Mutating a minibinder against the LWR-salt protein

The target is the LWR-salt protein from Haloferacales.

Target sequence: MDSGYIFRVEFRLSPAIGSVEPHRFKTVYRHPLVAPPKDGWLFFRDWLWHGELTDRAQFRPIVSDALGVTVTNVQFSEVVISQPELECLDVAIENNLNKFGPDTSTAVRHAHLGSSIRVVDKA

Starting binder: RSFYYIDIEADASYDDGEIDDAIEKFRNMNKDEIIEELEEIVDRIREENPDDEDSEELVEIIVQIARVILKLL

Structure prediction before any mutation:
């Protein structure tokens, strides 16, 4: 299972030759888990609080653009992360605690991700 | 990837059976297999239903679904 931020997504398709109502679909969208210190590694700080999107209205069009369809709903599910990636993240948080409110890396992770962390083995 | 899927909720005048069948086939395929299967599905529908507007709408939906799946893989 690839690492990333997992979102449940609802989208619709509108054919050029229209029916009265477009077809609705559900899928799972994986947003990249970016290794610190590359741009985007702070996604969890910027977009998540207690395991939920802070601004669904602002994130929804990002997913729409990524999938090329009209996304009607987006909901955070969990982050999938390997043990080495988690250790790397913790080191980066510890070295950058001034960018966060809590005073330990564990507390920072819980503030933003809640209990929505799934540690996997990436062989 | 077995944990990624597309599910259909239909109020539709479309033949949801063709859409559901395509999604189920794609679920077990890699990218190259999906492209090949998509071409076969489109050719079959067009051959069986020449110049049919409803069939072209179905083709468009299945193509868009495949495009989404390819972006998820």
């Amino acid at each position: 299972m690839d690492s990333g931020y997992i979102f449940r997504v609802e989208f619709r398709l509108s054919p050029a030759i229209g029916s009265v109502e477009p077809h609705r679909f559900k899928t799972v969208y994986r947003h990249p888990l970016v290794a610190p210190p590359k741009d985007g590694w702070l996604f969890f700080r910027d977009w998540l609080w207690h395991g939920e999107l802070t601004d669904r209205a602002q994130f929804r069009p990002i997913v729409s653009d990524a999938l090329g369809v009209t996304v009607t709903n987006v909901q955070f599910s969990e982050v999938v992360i390997s043990q080495p990636e988690l250790e790397c993240l913790d080191v980066a948080i510890e070295n950058n605690l001034n960018k966060f409110g809590p005073d330990t890396s564990t507390a920072v992770r819980h503030a933003h991700l809640g209990s929505s962390i799934r540690v996997v083995d990436k062989a | 990837r077995s944990f990624y899927y597309i599910d259909i909720e239909a109020d539709a005048s479309y033949d949801d059976g063709e859409i559901d069948d395509a999604i189920e086939k794609f679920r077990n395929m890699n990218k190259d297999e999906i492209i090949e299967e998509l071409e076969e599905i489109v050719d079959r529908i067009r051959e069986e239903n020449p110049d049919d507007e409803d069939s072209e709408e179905l083709v468009e939906i299945i193509v868009q679904i495949a495009r989404v799946i390819l972006k998820l893989l």

All structures here are models, and each verdict on binding comes from calculation, not experiment.

What do D20Y and E60D do to the starting binder? Prediction: they are beneficial, and this mutant becomes the parent. Position 20 makes no lasting target contact either way. The shorter Asp60 keeps a hydrogen bond to the backbone of target Ala16 but leaves Pro15. Elsewhere, binder Tyr5 gains packing on target Lys26 and Thr27, which may help, though neither mutation obviously explains it.

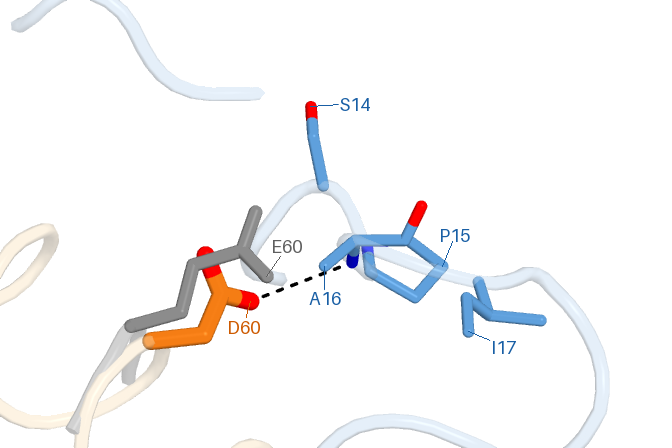
E60D beside target Pro15 and Ala16, with the old side chain gray, the new one orange and target residues blue. Here and below, any dashes link polar atoms that lie close in one sampled model; a bond that most other predictions lack is treated as absent in the text.

How does the parent respond to I8K, E57A and I65L? Prediction: the calculation favors them, and all three carry forward. Lys8, on the binder's strand, still lies against target His23 and Phe25 and adds a hydrogen bond to His23, as suits a long chain with a polar tip. In the third helix, Ala57 meets target Pro15, while Leu65 keeps Phe25 but gives up Phe11 and Leu13. The credit cannot be divided.

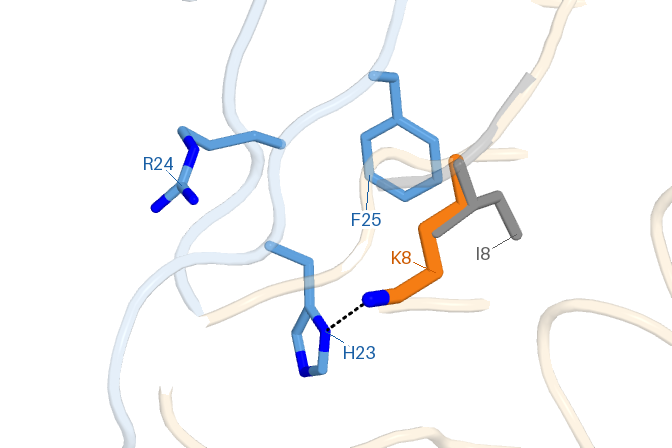
I8K with target His23, Arg24 and Phe25.

What about K8I, D11E and D15G? Prediction: the set is neutral, so the parent stays. Ile8 keeps target Phe25 but loses His23, and neither Glu11 nor Gly15 settles against the target. Binder Tyr14 and Asp16 pick up hydrogen bonds to that histidine, perhaps compensating.

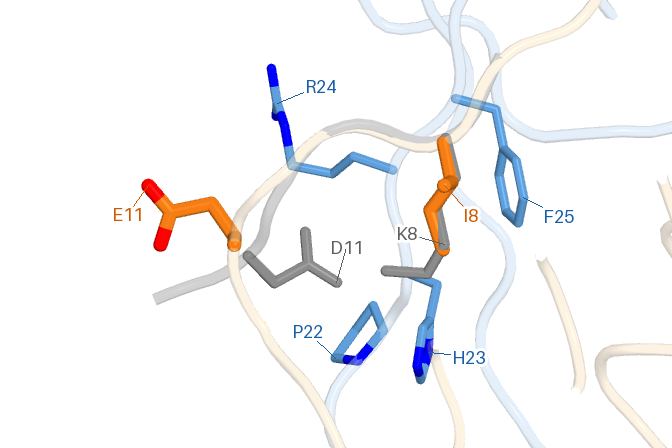
K8I and D11E near target Pro22 through Phe25.

What follows from Y5Q, E53N and V68G? Prediction: they are strongly deleterious. The mutant cannot be placed reliably on the target. In the parent, Tyr5 covers target Lys26 through Val28, Glu53 touches Ile17, and Val68 meets Phe11 and Val69. Losing an aromatic ring and a valine side chain plausibly removes too much hydrophobic surface.

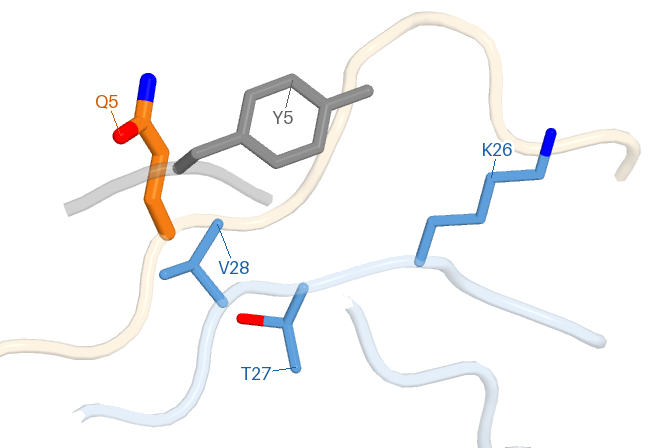
Y5Q with target Lys26, Thr27 and Val28.

How do E56S, L65F and L72K fare? Prediction: they are heavily disfavored. No trustworthy binding mode emerges. Binder Glu56 and Leu72 only graze the target, whereas Leu65 rests on its Phe25. A larger ring may crowd that spot, or Lys72 may put charge too near target Val28 and Leu67.

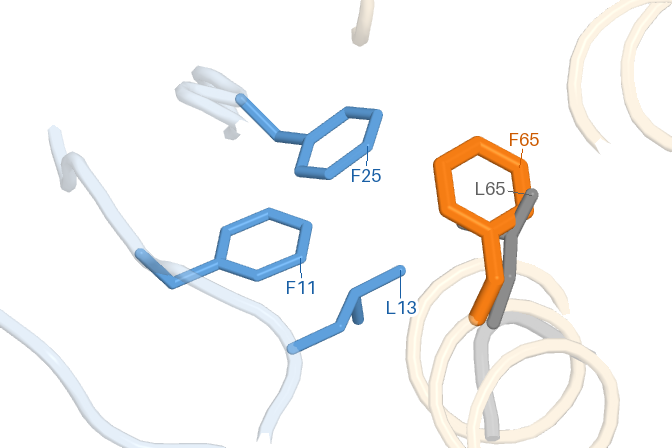
L65F among target Phe11, Leu13 and Phe25.

What happens with Y5N, D7P and K8I? Prediction: the effect is strongly deleterious. The parent's Asp7 pairs backbone to backbone with target Lys26, and proline lacks the amide hydrogen for such pairing. The strand slips, with binder Glu9 now bonding to target Lys26 instead of Arg24. Asn5 also loses the tyrosine's contacts, and Ile8 only brushes the target.

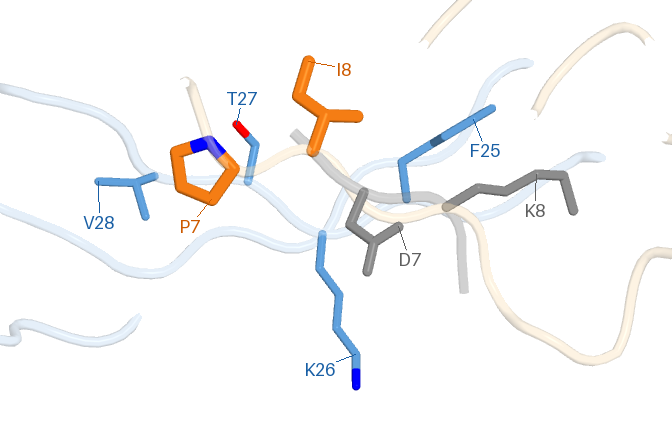
K8I and D7P near target Phe25 through Val28, with the old binder laid onto the new pose.

Do D11E and I23L change anything? Prediction: they are neutral and are not kept. Where Asp11 hardly reaches the target, the longer Glu11 forms a salt bridge and a backbone-directed hydrogen bond with its Arg24. Binder Leu23, however, largely withdraws from target Phe25, so gain and loss may cancel.

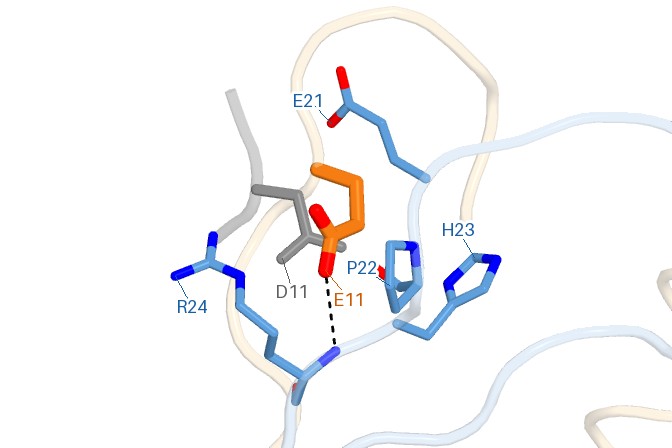
D11E beside target Glu21 through Arg24.

What comes of I6Q, I61L and Q64V? Prediction: the calculation strongly disfavors them. The model finds no dependable complex. The parent's Ile6 contacts target Phe11, Ile61 nestles among Leu13, Ser14, Pro15 and His23, and Gln64 hydrogen-bonds to the Ser14 backbone. The mutant puts a polar group by a hydrophobic patch, reshapes a central side chain and removes a hydrogen-bonding amide, any of which could matter.

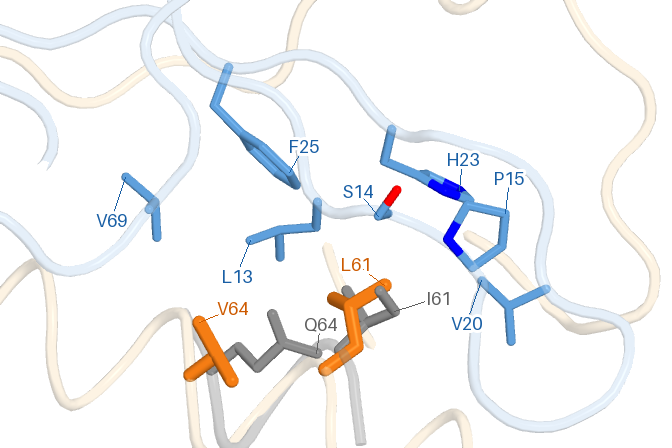
I61L and Q64V near target Leu13, Ser14, Pro15 and His23.

And D7E, E9D and E53R? Prediction: the result is neutral, leaving the parent in place. Glu7 and Asp9 preserve the backbone bonds to target Lys26 and Arg24, which do not directly involve their side chains. Asp9 also avoids the like charge of target Glu10 and forms a salt bridge with Lys26, while Arg53 loses target Ile17.

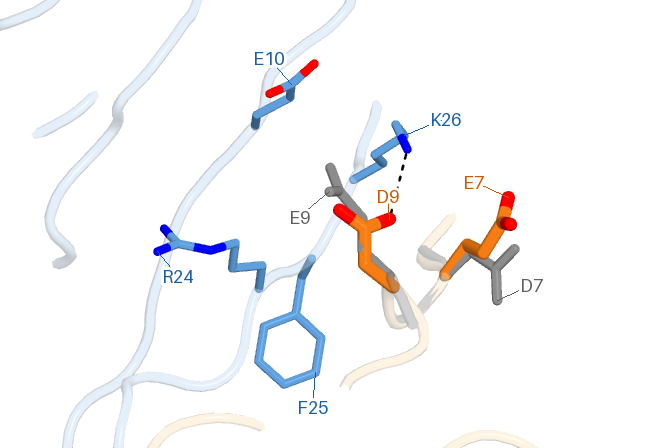
E9D and D7E with target Glu10, Arg24 and Lys26.

What is the effect of D7E, K8E and L72I? Prediction: it is deleterious. Glu7 still pairs with target Lys26, and Ile72, like the leucine, makes only glancing contact. Glu8 keeps target Phe25 but loses His23. Since Ile8 also loses that histidine in a neutral mutant, an acid beside the Phe25 ring may be the greater problem.

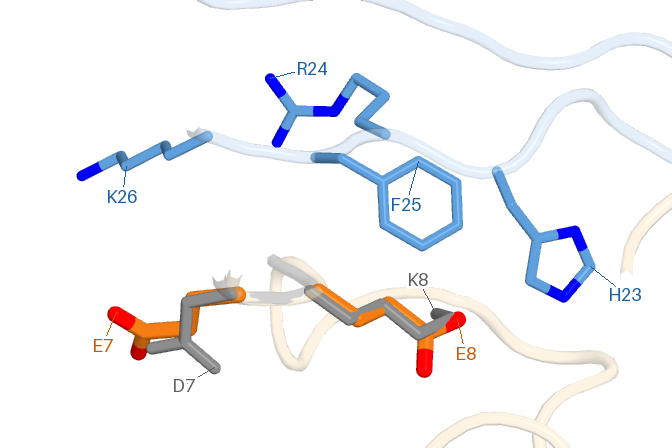
K8E and D7E near target His23 through Lys26.

How does the binder take R1N, K8I and D11E? Prediction: they are strongly deleterious. The strand shifts, taking Ile8 to target Phe11 and Thr27 and Glu11 near the like-charged target Glu10, while binder Tyr5 loses Lys26 and Thr27. K8I and D11E were tolerated alongside D15G, which casts suspicion on R1N, but Arg1's faint touch on target Asp2 does not explain the shift.

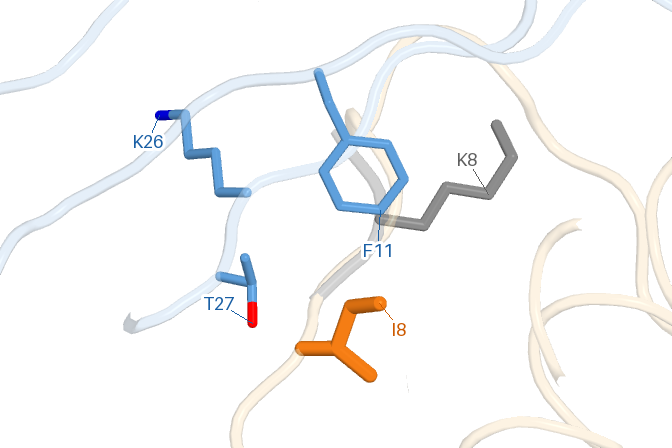
K8I with target Phe11, Lys26 and Thr27, the old binder overlaid on the new pose.

Where do D11T and D16Q lead? Prediction: they are neutral, and the parent stands. Both binder aspartates merely skim the target around His23, and their replacements make no persistent contact, so little seems to be at stake.

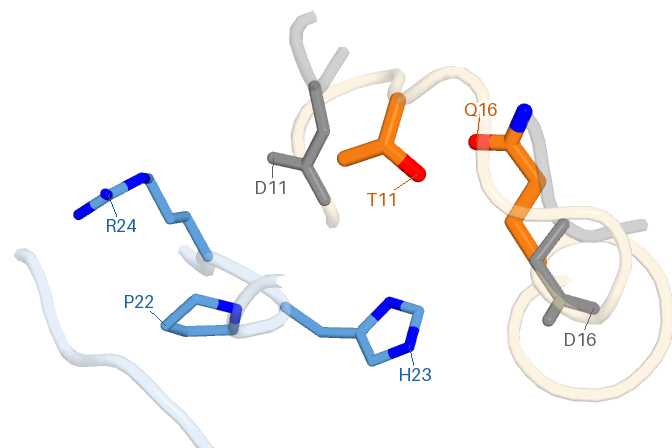
D11T and D16Q near target Pro22, His23 and Arg24.

What do K8I, A57T and L72N bring? Prediction: they are strongly disfavored. Ile8 again loses target His23, the bulkier Thr57 leaves target Pro15, and Asn72 sets a polar group near target Val28 and Leu67. Binder Tyr5 also sheds some packing. With Ile8 tolerated once before, the other two mutations are likelier causes.

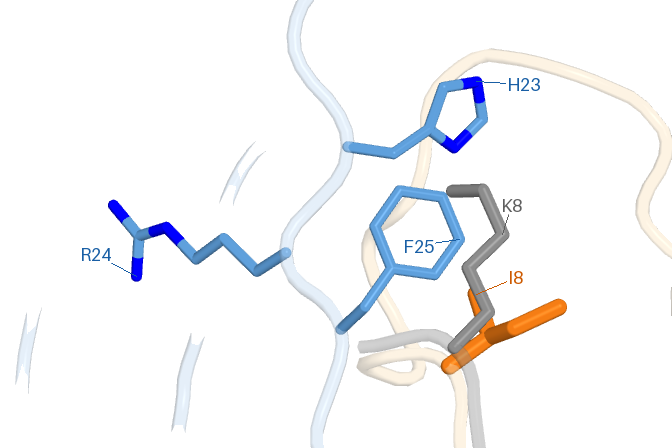
K8I beside target His23, Arg24 and Phe25.

What if the binder carries E9H and D11W? Prediction: the pair is highly deleterious. Trp11 leans on target His23, but His9 loses the backbone bond to target Arg24, and binder Tyr5 lets go of Thr27 and Val28. The strand appears loosened at both ends, which the added ring does not make up for.

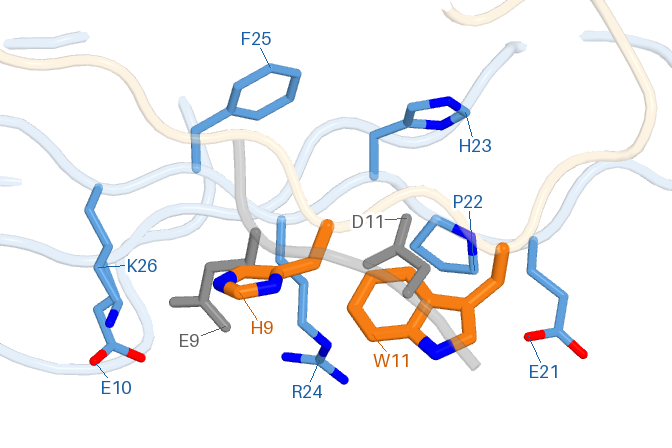
E9H and D11W near target Glu10, His23, Arg24 and Lys26.

How are R1K, K8R and I61V judged? Prediction: the calculation disfavors them by a wide margin. Lys1 is clear of the target, Arg8 keeps target Phe25 but loses His23, and the smaller Val61 loses target Ser14. These modest changes do not fully account for so large a drop.

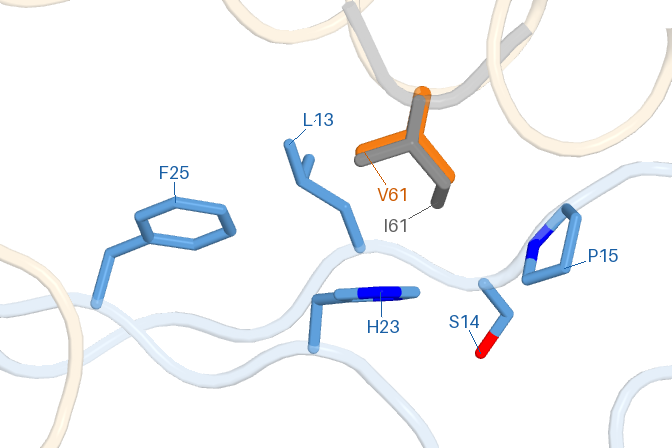
I61V with target Leu13, Ser14, Pro15 and His23.

What results from K8V, V68Y and L72N? Prediction: they are strongly deleterious. Tyr68 adds a hydrogen bond to target Thr27, and Asn72 adds one to the Leu67 backbone. Yet Val8 loses target His23, and binder Tyr5, Ile6 and Glu9 all lose packing. The bulky tyrosine may displace the strand, though it is not tested alone.

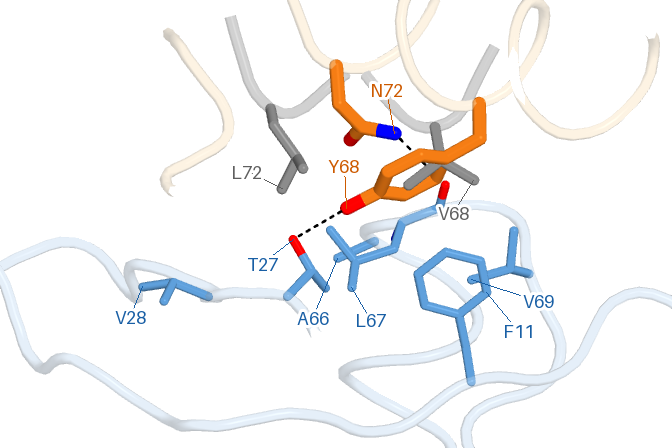
V68Y and L72N near target Phe11, Thr27, Leu67 and Val69.

What about D11E, Y14P and E36K? Prediction: they are beneficial and are all kept. Glu11 lies against target His23 and Arg24, binding the arginine through both its charge and its backbone. Binder positions 14 and 36 have no stable target contact before or after. The same salt bridge appeared in a neutral mutant, so Pro14 or Lys36 may help indirectly, perhaps by stiffening a loop or altering overall charge.

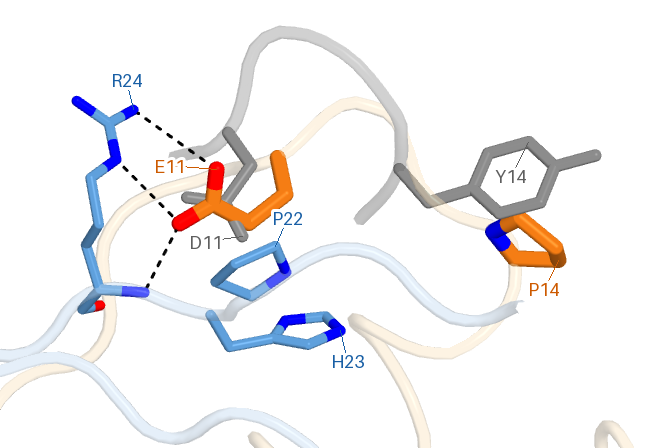
D11E and Y14P near target Pro22, His23 and Arg24.

This mutant is the best overall. It carries I8K, D11E, Y14P, D20Y, E36K, E57A, E60D and I65L, has a confidently modelled interface, and is predicted to be far better than the starting binder.

Final binder: RSFYYIDKEAEASPDDGEIYDAIEKFRNMNKDEIIKELEEIVDRIREENPDDEDSEALVDIIVQLARVILKLL

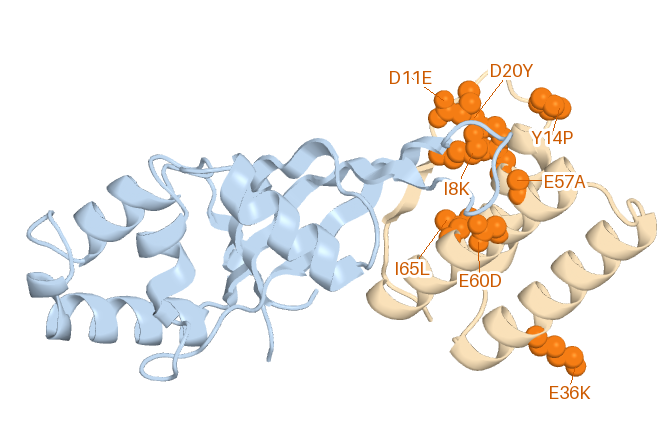
The final complex, with the target pale blue, the binder pale orange and side chains that differ from the start as orange spheres.

The predictions favor a binder whose strand pairs in register with target Arg24 through Thr27, using the backbones of binder positions 5, 7 and 9. They favor tyrosine at 5, isoleucine at 6 and either acid at 7 and 9. Lysine suits position 8, where it reaches target His23, though that bond is not indispensable. Glutamate at 11 complements target Arg24.

On the binder's third helix, the calculations favor small Ala57 by target Pro15, aliphatic Ile61, Leu65 and Val68 against the target's Leu13, Phe25 and Phe11, and polar Asp60 and Gln64 to bond with the target's loop backbone.

The disfavored mutants suggest avoiding proline in the paired strand, an acid at 8, small polar residues at 5, polar residues at 6 or 72, aromatic bulk at 65 or 68, and any trimming of Ile61 or Val68. Because mutations always came in groups, each of these preferences remains an inference.